Reading a nanobody interface against a Nocardiopsis Asp23/Gls24 family protein, one substitution at a time

The target is an Asp23/Gls24 family envelope stress response protein from Nocardiopsis, and the binder is a nanobody of 116 residues.

Target sequence: MTGLGHAVARDPGGRTDIPPRVVERVAVQALREVPEAGPARSRVVRAWMSGDNVRLRLRITVRYRRSVTGVADRVRSHVRERVEWATGGRVHHVDIEIAELVR

Starting binder sequence: EVQLVESGGGQVETGGSLRLSCQASGSISSIALMAWFRQRPGKEREFVATIDSGDGEITYGSSVKGRFTISRDNAKSTVYLQMNSLKPEDTAVYYCYAFAKYSQSWGQGTQVTVSS

A model of the two together, with the target as the first chain:
């Protein structure tokens, strides 16, 4: 079968009207799905919308003794995918800030 | 996996009201939020309303704010959309949506037609 988005492929149109706050909630859930990453204590996600283009900024934690770059790359990829599938838009940019390493 | 079933669509006069229902089944404990979208004739699908499964925070699309109300009944795993002061521009197929852990689901849609 095709990838993770197969069930969503029934969605024929874009969702250019989605409020940034909704996109932020989707992004936080997607972040929580990435092993060894977590949300920062504050200002976890900010989203900006221009038409159907989305820009994200995430502040994350990374588990101690894990590759920060590797975790950040997984967060970026996963969050982009989940948000694009949820919104029908394009995620133009995902800016990752590492706020803390956690035990 | 989550399955969604919408009901409550139909035909109504301008100024009238309808209440849509969306019942969720399957892995419902994994749902992070539920939402309503609609697709008007010749238009792209647009956001109508959402409700967060955790804290219950609600957000509306600008075109329906003040006229539509989203609510939920956790005991029935059902989300509602109360649509008041309906206009011909509200004519659309209304879709229920669930964003869940590692997945997302859409209902099949229910037609709402508002006649002048």
């Amino acid at each position: 079968m095709t990838g993770l988005g197969h069930a969503v492929a029934r969605d024929p149109g874009g969702r250019t009207d989605i409020p940034p706050r909704v996109v932020e909630r989707v992004a936080v859930q997607a972040l929580r799905e990435v092993p060894e990453a977590g949300p920062a204590r504050s200002r976890v996600v900010r989203a900006w919308m221009s038409g159907d283009n989305v820009r994200l900024r995430l502040r994350i934690t990374v588990r101690y003794r894990r590759s920060v770059t590797g975790v950040a790359d997984r967060v970026r990829s996963h969050v982009r995918e989940r948000v694009e599938w949820a919104t029908g838009g394009r995620v133009h940019h995902v800016d990752i800030e590492i706020a803390e390493l956690v035990r | 996996e989550v399955q969604l079933v919408e009901s409550g669509g139909g035909q109504v006069e301008t100024g009238g009201s309808l209440r849509l229902s969306c019942q969720a089944s399957g892995s419902i404990s994994s749902i992070a939020l539920m939402a309503w979208f609609r697709q008007r004739p010749g238009k792209e699908r647009e956001f109508v309303a959402t409700i967060d499964s955790g804290d219950g925070e609600i957000t509306y699309g600008s075109s329906v704010k003040g006229r539509f109300t989203i609510s939920r009944d956790n005991a029935k795993s059902t989300v509602y959309l109360q649509m008041n002061s309906l206009k011909p521009e509200d004519t659309a197929v209304y879709y229920c949506y669930a964003f869940a852990k590692y997945s997302q689901s859409w209902g099949q849609g229910t037609q709402v037609t508002v006649s002048s």

All the structures here are computer models, and every verdict on binding is inferred from those models, not from a laboratory measurement. Whether any of these designs really binds is unknown.

The site on the target is built mainly from two helical stretches. One carries Arg21, Val22, Arg25, Val26, Gln29, Arg32 and Glu33; the other carries Arg82, Trp85 and Ala86. A loop running through Thr16, Ile18 and Pro19 borders them. The surface is therefore rich in positive charge, with greasy patches between the arginines and a lone acid, Glu33, towards one end.

The starting binder meets this surface in three zones. In CDR2, Asp52, Asp55 and Glu57 form salt bridges with the target's Arg25, and Glu57 also reaches Arg21. In CDR3, Phe99 lies against Val26, Gln29, Arg82 and Ala86, while residues 100 to 104 hydrogen-bond around Arg82, Glu33 and Trp85. Framework residues Phe37, Arg45 and Phe47 cover the loop side.

Each mutant below is compared with the best design so far, called the template. A mutant predicted to bind better becomes the next template; otherwise the template stays.

1. The first mutant carries two substitutions, Thr59 to Tyr in CDR2 and Phe99 to Gln in CDR3. Binding to the target is predicted to be greatly diminished by the pair, so the template stays. In the template, Thr59 rests on the target's Pro19 and Val22, and Phe99 covers Val26, Gln29, Arg82 and Ala86. The mutant's model settles on no reliable placement, so its new contacts cannot be read. One likely cost is the exchange of an aromatic ring for a polar chain beside Val26 and Ala86, though the larger Tyr59 may share the blame.

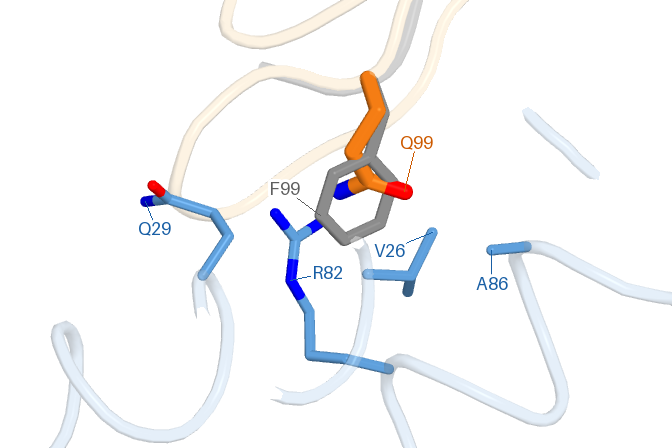
Close-up of Phe99 to Gln, laid onto the earlier design's pose, with the old side chain gray, the new one orange and the target's Val26, Gln29, Arg82 and Ala86 blue. These views use one predicted model apiece and draw its polar contacts as dashes; the text goes by what most predictions agree on, which may be fewer bonds.

2. The next mutant joins Ser103 to Glu with Gln104 to Val, neighbors in CDR3. Judged against the template, the pair confers much weaker predicted binding, and the template is kept. Ser103 had offered a backbone hydrogen bond to the target's Arg82, while the Gln104 side chain hydrogen-bonded to the backbone of Trp85 and lay against that residue. The model of the mutant is too uncertain to show what replaces these contacts. Val is nonpolar and cannot make Gln's side-chain hydrogen bond, which may contribute, but the two substitutions are not separated.

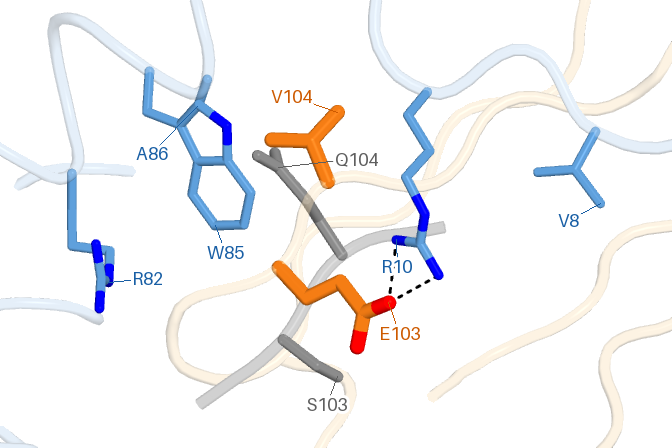
Close-up of Ser103 to Glu and Gln104 to Val, with the target's Val8, Arg10, Arg82, Trp85 and Ala86.

3. Here Tyr102 to Thr and Ser103 to Thr, both in CDR3, are examined together. The mutant's binding is judged far worse than the template's, again by prediction, and it is not carried forward. Tyr102 had lain against the target's Glu33, with hydrogen bonds from both its backbone and its side chain, and Ser103 had bonded to Arg82 through its backbone. No dependable arrangement emerges for the mutant. Thr102 lacks the aromatic ring that covered Glu33, a plausible loss, although the change at 103 could also matter.

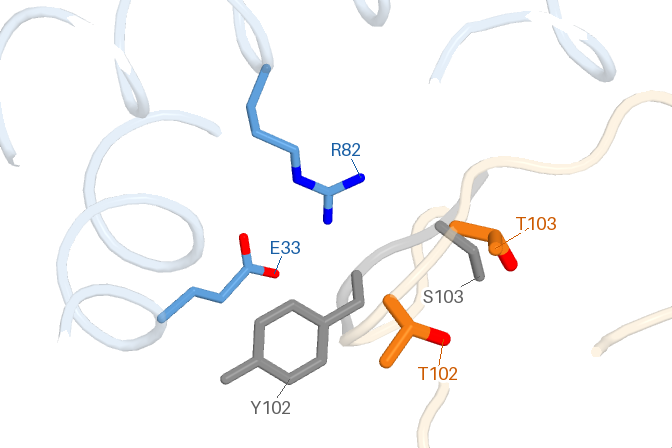
Close-up of Tyr102 to Thr and Ser103 to Thr, laid onto the earlier design's pose, with the target's Glu33 and Arg82.

4. This mutant pairs Asp55 to Glu in CDR2 with Tyr102 to Asp in CDR3. With both in place, the predicted hold of the binder on the target loosens greatly, and the template remains. Asp55 had formed a salt bridge with the target's Arg25; Tyr102 had packed and hydrogen-bonded at Glu33. The model gives no trustworthy view of either new side chain. Asp102 would bring a negative charge towards the negative Glu33, so repulsion is a reasonable suspicion. Glu55 keeps the charge of Asp but is longer, and its share of the loss is unknown.

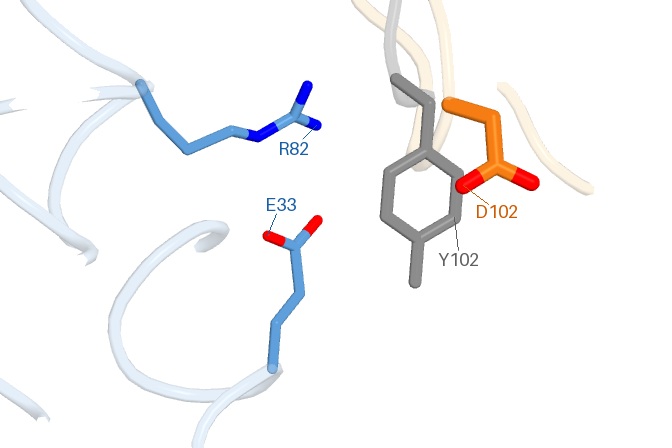
Close-up of Tyr102 to Asp, with the target's Glu33 and Arg82.

5. A single substitution comes next, Ala32 to Leu in CDR1. The predicted change in binding is a large decrease, and the template is retained. Ala32 is a small side chain set against the target's Gln29. With Leu in its place, the model no longer commits to a way of docking. As nothing else differs, the loss belongs to this position, and the likeliest reason is size: Leu may need more room than the surface beside Gln29 allows.

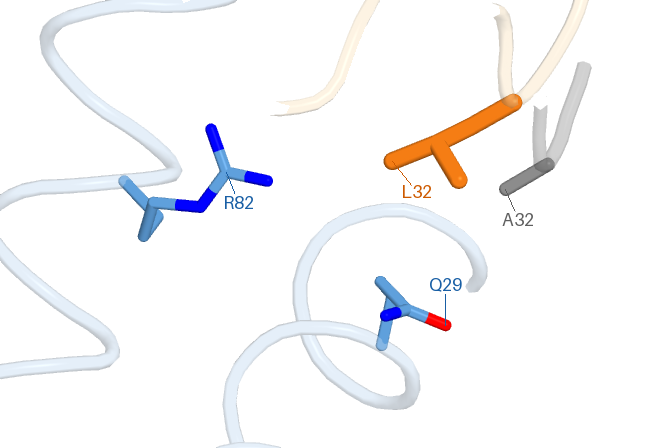
Close-up of Ala32 to Leu, with the target's Gln29 and Arg82.

6. Now Tyr102 to Phe in CDR3 is tried alone. Binding to the target is predicted to be enhanced by it, and this mutant becomes the new template. Phe102 still packs on the target's Glu33 and keeps the backbone hydrogen bond there. What disappears is the bond from the Tyr side chain to the backbone of Glu33, because Phe has no hydroxyl. That bond thus seems dispensable, while the ring is retained. The contacts do not show where the gain itself comes from.

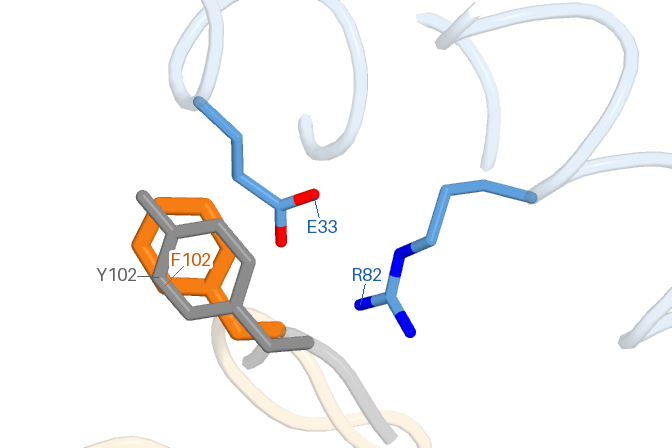
Close-up of Tyr102 to Phe, with the target's Glu33 and Arg82.

7. Leu33 to Phe, in CDR1, is the sole substitution in this mutant. Judged against the template, it confers weaker predicted binding, and the template does not change. Leu33 had only grazed the target's Arg25 and Val26; Phe33 packs on both and on Val22 as well. Elsewhere, Arg45 gains contacts with the loop at Pro12, Gly13 and Asp17. In exchange, Thr50 leaves Val22, Thr59 leaves Pro19, and Asp55 gives up its salt bridge with Arg25. Losing that pairing of opposite charges may outweigh the added packing.

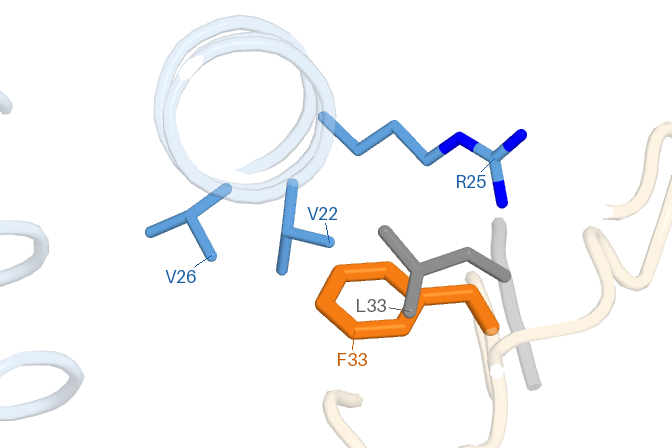
Close-up of Leu33 to Phe, with the target's Val22, Arg25 and Val26.

8. The same Leu33 to Phe returns, this time with Gly54 to Phe in CDR2. The mutant's predicted binding is judged far worse than the template's, and it is set aside. Phe33 again covers the target's Val22, Arg25 and Val26, and Phe54 finds Arg32, where Gly54 had made no lasting contact. Yet the whole binder shifts on the surface. Phe37 leaves Thr16, Thr59 leaves Val22, and the Asp55 salt bridge with Arg25 is missing again. As before, the lost charge pairing is a plausible part of the cost.

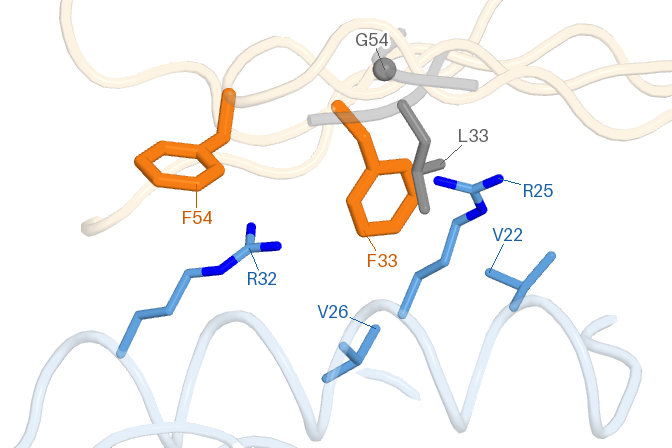
Close-up of Leu33 to Phe and Gly54 to Phe, with the target's Val22, Arg25, Val26 and Arg32.

9. Gly54 to Phe is now combined with Ala100 to Thr in CDR3. With this pair, the predicted hold of the binder on the target tightens, and the mutant becomes the template. The new side chains explain little. Phe54 makes no steady contact here, and residue 100 keeps the same backbone hydrogen bond to the target's Arg82. The visible changes are in the framework: Phe37 moves from Thr16 to Arg15, and Arg45 and Phe47 each gain a backbone-to-backbone hydrogen bond with Thr16. Which substitution brings the benefit remains open.

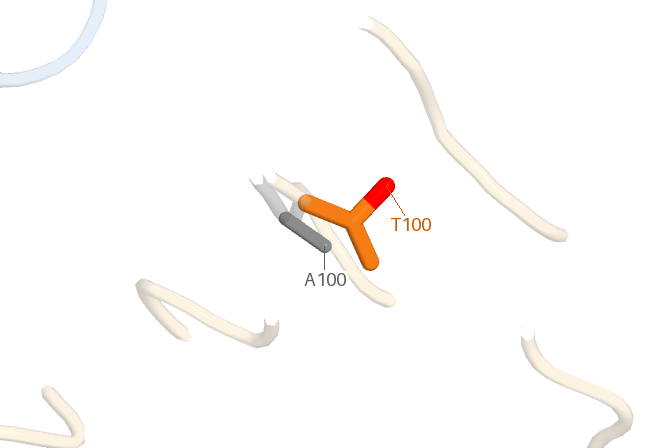
Close-up of Ala100 to Thr, with no target residue close enough to be drawn.

10. Leu33 to Phe appears once more, now with Phe99 to Tyr in CDR3. The predicted change in binding is an increase, and the pair enters the template. Phe33 packs on the target's Val22, Arg25 and Val26, as it did before. Tyr99 stays on Val26 and Gln29 but exchanges Arg82 and Ala86 for Trp85. The binder also shifts: Asp52 gains a salt bridge with Arg32, Phe54 packs on Arg32, and Thr59 reaches Arg21, while Phe37 and Glu44 give up loop contacts. The extra pairing of opposite charges at Arg32 may help. Phe33 evidently depends on its surroundings, since it fared worse in the two earlier backgrounds.

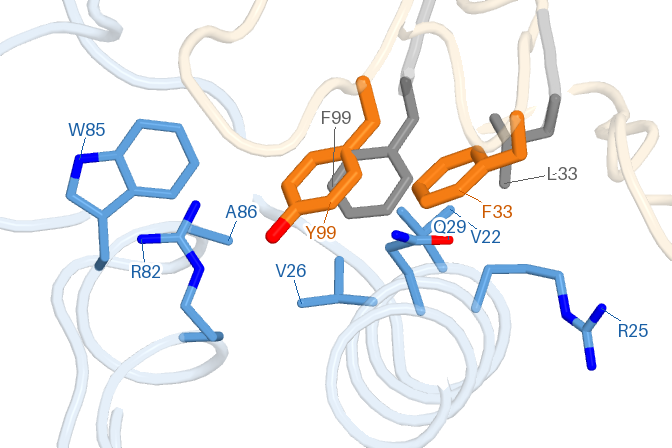
Close-up of Leu33 to Phe and Phe99 to Tyr, with the target's Val22, Arg25, Val26, Gln29, Arg82, Trp85 and Ala86.

11. Two CDR3 substitutions follow, Tyr97 to Phe and Phe102 to Tyr. Binding to the target is predicted to be essentially unaffected by them, so the template stands. Tyr97 had no lasting contact, whereas Phe97 packs on the target's Leu4. Residue 102 touches Arg82 and Trp85 only lightly, whether it is Phe or Tyr. Tyr99 additionally meets Ala86. These small gains near the edge of the interface bring no predicted advantage.

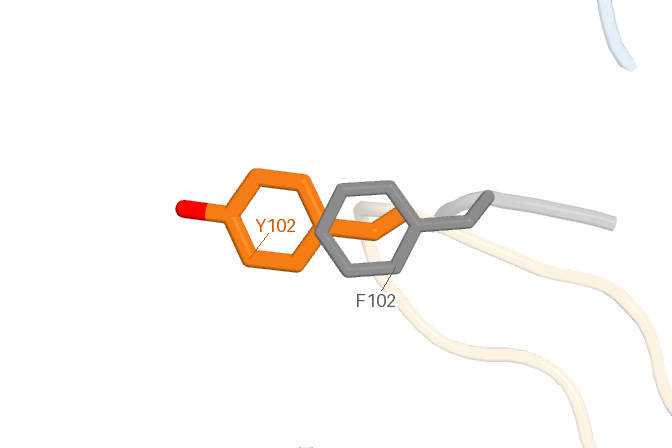
Close-up of Phe102 to Tyr, with no target residue close enough to be drawn.

12. Tyr97 to Phe is next examined alone. Judged against the template, it confers no real change in predicted binding, and the template is kept. Phe97 packs on the target's Leu4 and Tyr99 adds Ala86, but the Gln104 side chain loses its hydrogen bond to the backbone of Ala86. A modest gain in greasy contact and the loss of one polar contact may roughly cancel.

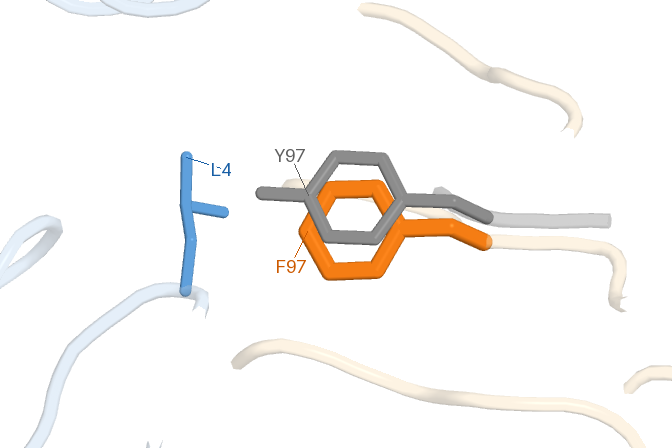
Close-up of Tyr97 to Phe, with the target's Leu4.

13. Tyr97 to Phe is then joined by Ile28 to Val in CDR1. The mutant's predicted binding is judged equivalent to the template's, and nothing is carried forward. Neither residue 28 nor residue 97 makes steady contact with the target in this model, so the Leu4 contact seen before is not dependable. Glu44 gains Arg15 and Arg45 gains a backbone bond with Asp17, while Gln104 again loses its bond to Ala86. Both substitutions swap similar side chains away from the main contacts, which fits the flat result.

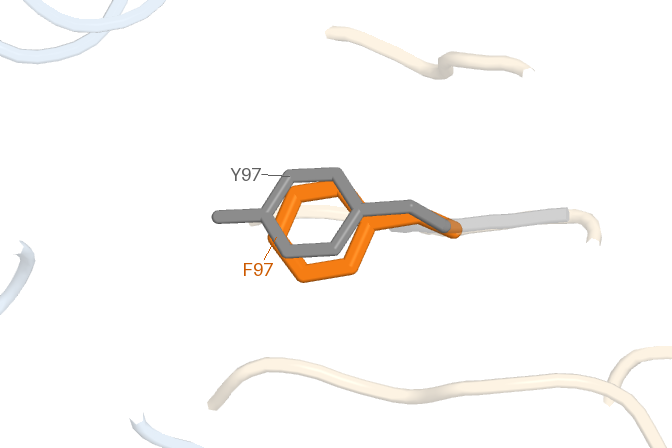
Close-up of Tyr97 to Phe, with no target residue close enough to be drawn.

14. This mutant combines Asp55 to Tyr in CDR2 with Lys101 to Asn in CDR3. The predicted hold of the binder on the target loosens greatly, and the template remains. Asp55 had paired with the target's Arg25; Lys101 had packed on Glu33 and made a backbone hydrogen bond to Arg82. The model offers no reliable replacement for either. Both substitutions remove a charge that sat near an opposite charge on the target, a likely handicap, though their separate effects are unknown.

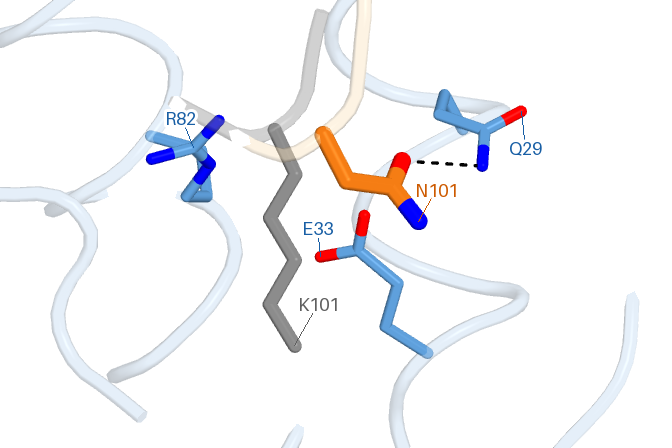
Close-up of Lys101 to Asn, with the target's Gln29, Glu33 and Arg82.

15. Phe102 to Tyr is tested here by itself. The predicted change in binding is none to speak of, and the template is unchanged. Both side chains only brush the target's Arg82 and Trp85, and no other contact is altered. In this background the added hydroxyl seems to find no useful partner.

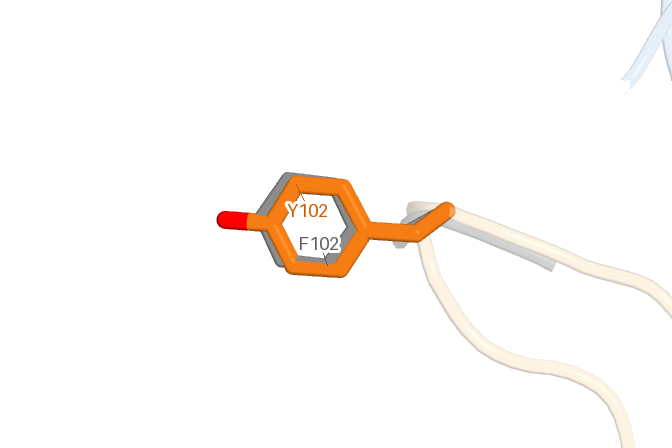
Close-up of Phe102 to Tyr, with no target residue close enough to be drawn.

16. Phe102 to Met is paired with Ser103 to Lys, both in CDR3. Binding to the target is predicted to be greatly diminished, and the template stays in place. The direct contacts barely differ: residue 102 still skims the target's Arg82 and Trp85, and residue 103 still skims Trp85. The binder as a whole, however, sits differently. The local contacts do not explain so large a loss, nor do they show which substitution is responsible.

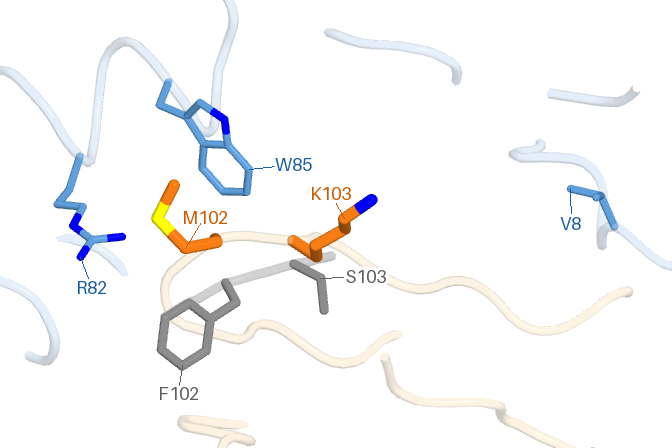
Close-up of Phe102 to Met and Ser103 to Lys, with the target's Val8, Arg82 and Trp85.

17. Asp55 to Glu in CDR2 is now combined with Phe102 to Trp in CDR3. Judged against the template, the pair confers much weaker predicted binding and is not adopted. Glu55 makes no steady contact, so the salt bridge with the target's Arg25 is gone. Asp52 also loses its packing on Arg25 and its salt bridge with Arg32, while Arg45 gains Pro12. Trp102 touches Arg82 and Trp85 as lightly as Phe did. The weakened charge pairing in CDR2 is the clearest candidate, but Trp102 is not cleared.

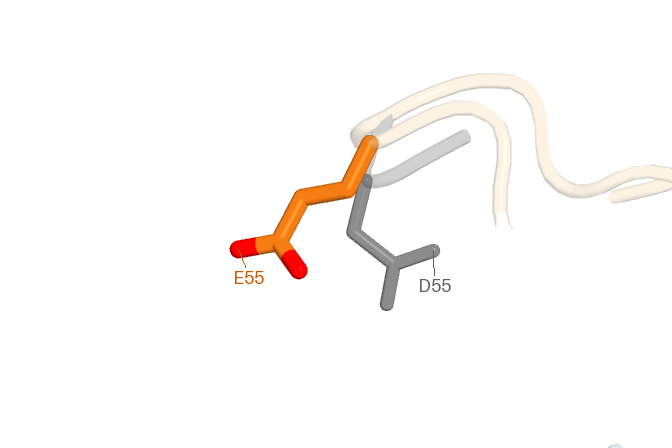
Close-up of Asp55 to Glu, with the old binder laid onto the new pose and no target residue close enough to be drawn.

18. The last mutant has one substitution, Ser103 to Arg in CDR3. Its predicted binding is judged worse than the template's, so the template is retained. Arg103 touches the target's Trp85 no more firmly than Ser did, and Phe37 gains Val22. Since the contacts hardly change, the reason is uncertain; a bulky positive chain in the neighborhood of Arg82 may simply be unwelcome.

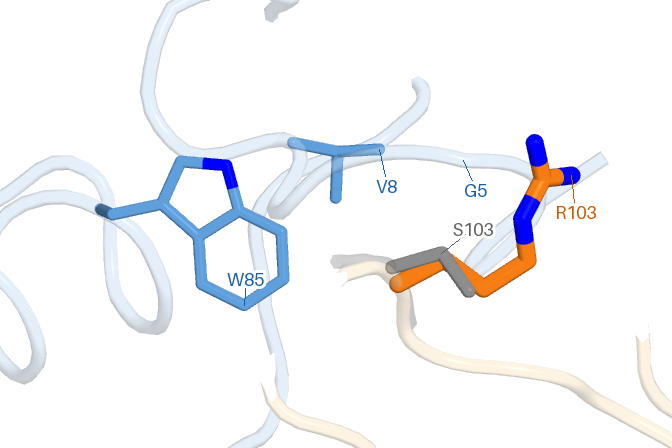
Close-up of Ser103 to Arg, with the target's Gly5, Val8 and Trp85.

The best design overall is therefore the mutant from paragraph 10. It carries Leu33 to Phe, Gly54 to Phe, Phe99 to Tyr, Ala100 to Thr and Tyr102 to Phe, and it is predicted to bind far better than the starting design.

Final binder sequence: EVQLVESGGGQVETGGSLRLSCQASGSISSIAFMAWFRQRPGKEREFVATIDSFDGEITYGSSVKGRFTISRDNAKSTVYLQMNSLKPEDTAVYYCYAYTKFSQSWGQGTQVTVSS

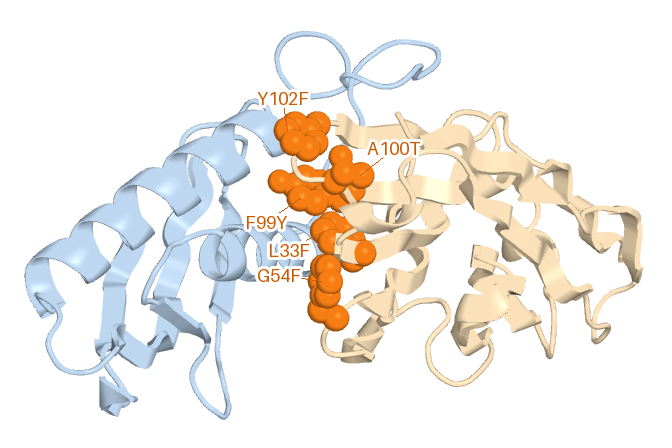
The whole final complex, with the target pale blue, the binder pale orange and the side chains that differ from the start shown as orange spheres.

What does this target want from a binder? Above all, the predictions favor acids in CDR2 facing its arginines. Asp52 pairs with Arg25 and Arg32, and Asp55 with Arg25. Every mutant that changes Asp55, even to Glu, is predicted to be far worse, though always alongside a second substitution. The two mutants that lose its salt bridge without changing the residue also fare worse.

Between the arginines, the predictions favor aromatic rings. At 99, Tyr does well beside Val26, Gln29 and Trp85, while Gln appears in a failing pair. At 33, Phe covers Val22, Arg25 and Val26, but it pays only in the later background, where Thr100 and Tyr99 are also present. Phe54 can pack on Arg32, again depending on context. At 102, Phe and Tyr both serve; Thr, Asp, Met and Trp all occur in poor pairs, so none of them is condemned on its own.

Small residues matter too. Ala32 should stay small beside Gln29, and Ser103 is best left alone: Arg is worse by itself, and Glu, Thr and Lys all appear in failing pairs. Keeping Lys101 near Glu33 and Gln104 near Trp85 and Ala86 is prudent, although each was changed only in company. Gln104's hydrogen bond does not look decisive, since two mutants lose it without a predicted penalty. Position 97 tolerates Tyr or Phe and offers little leverage.

The broader lesson is that a new contact is not automatically a gain. The predictions favor substitutions that add packing while leaving the CDR2 charge pairs and the overall placement of the binder intact.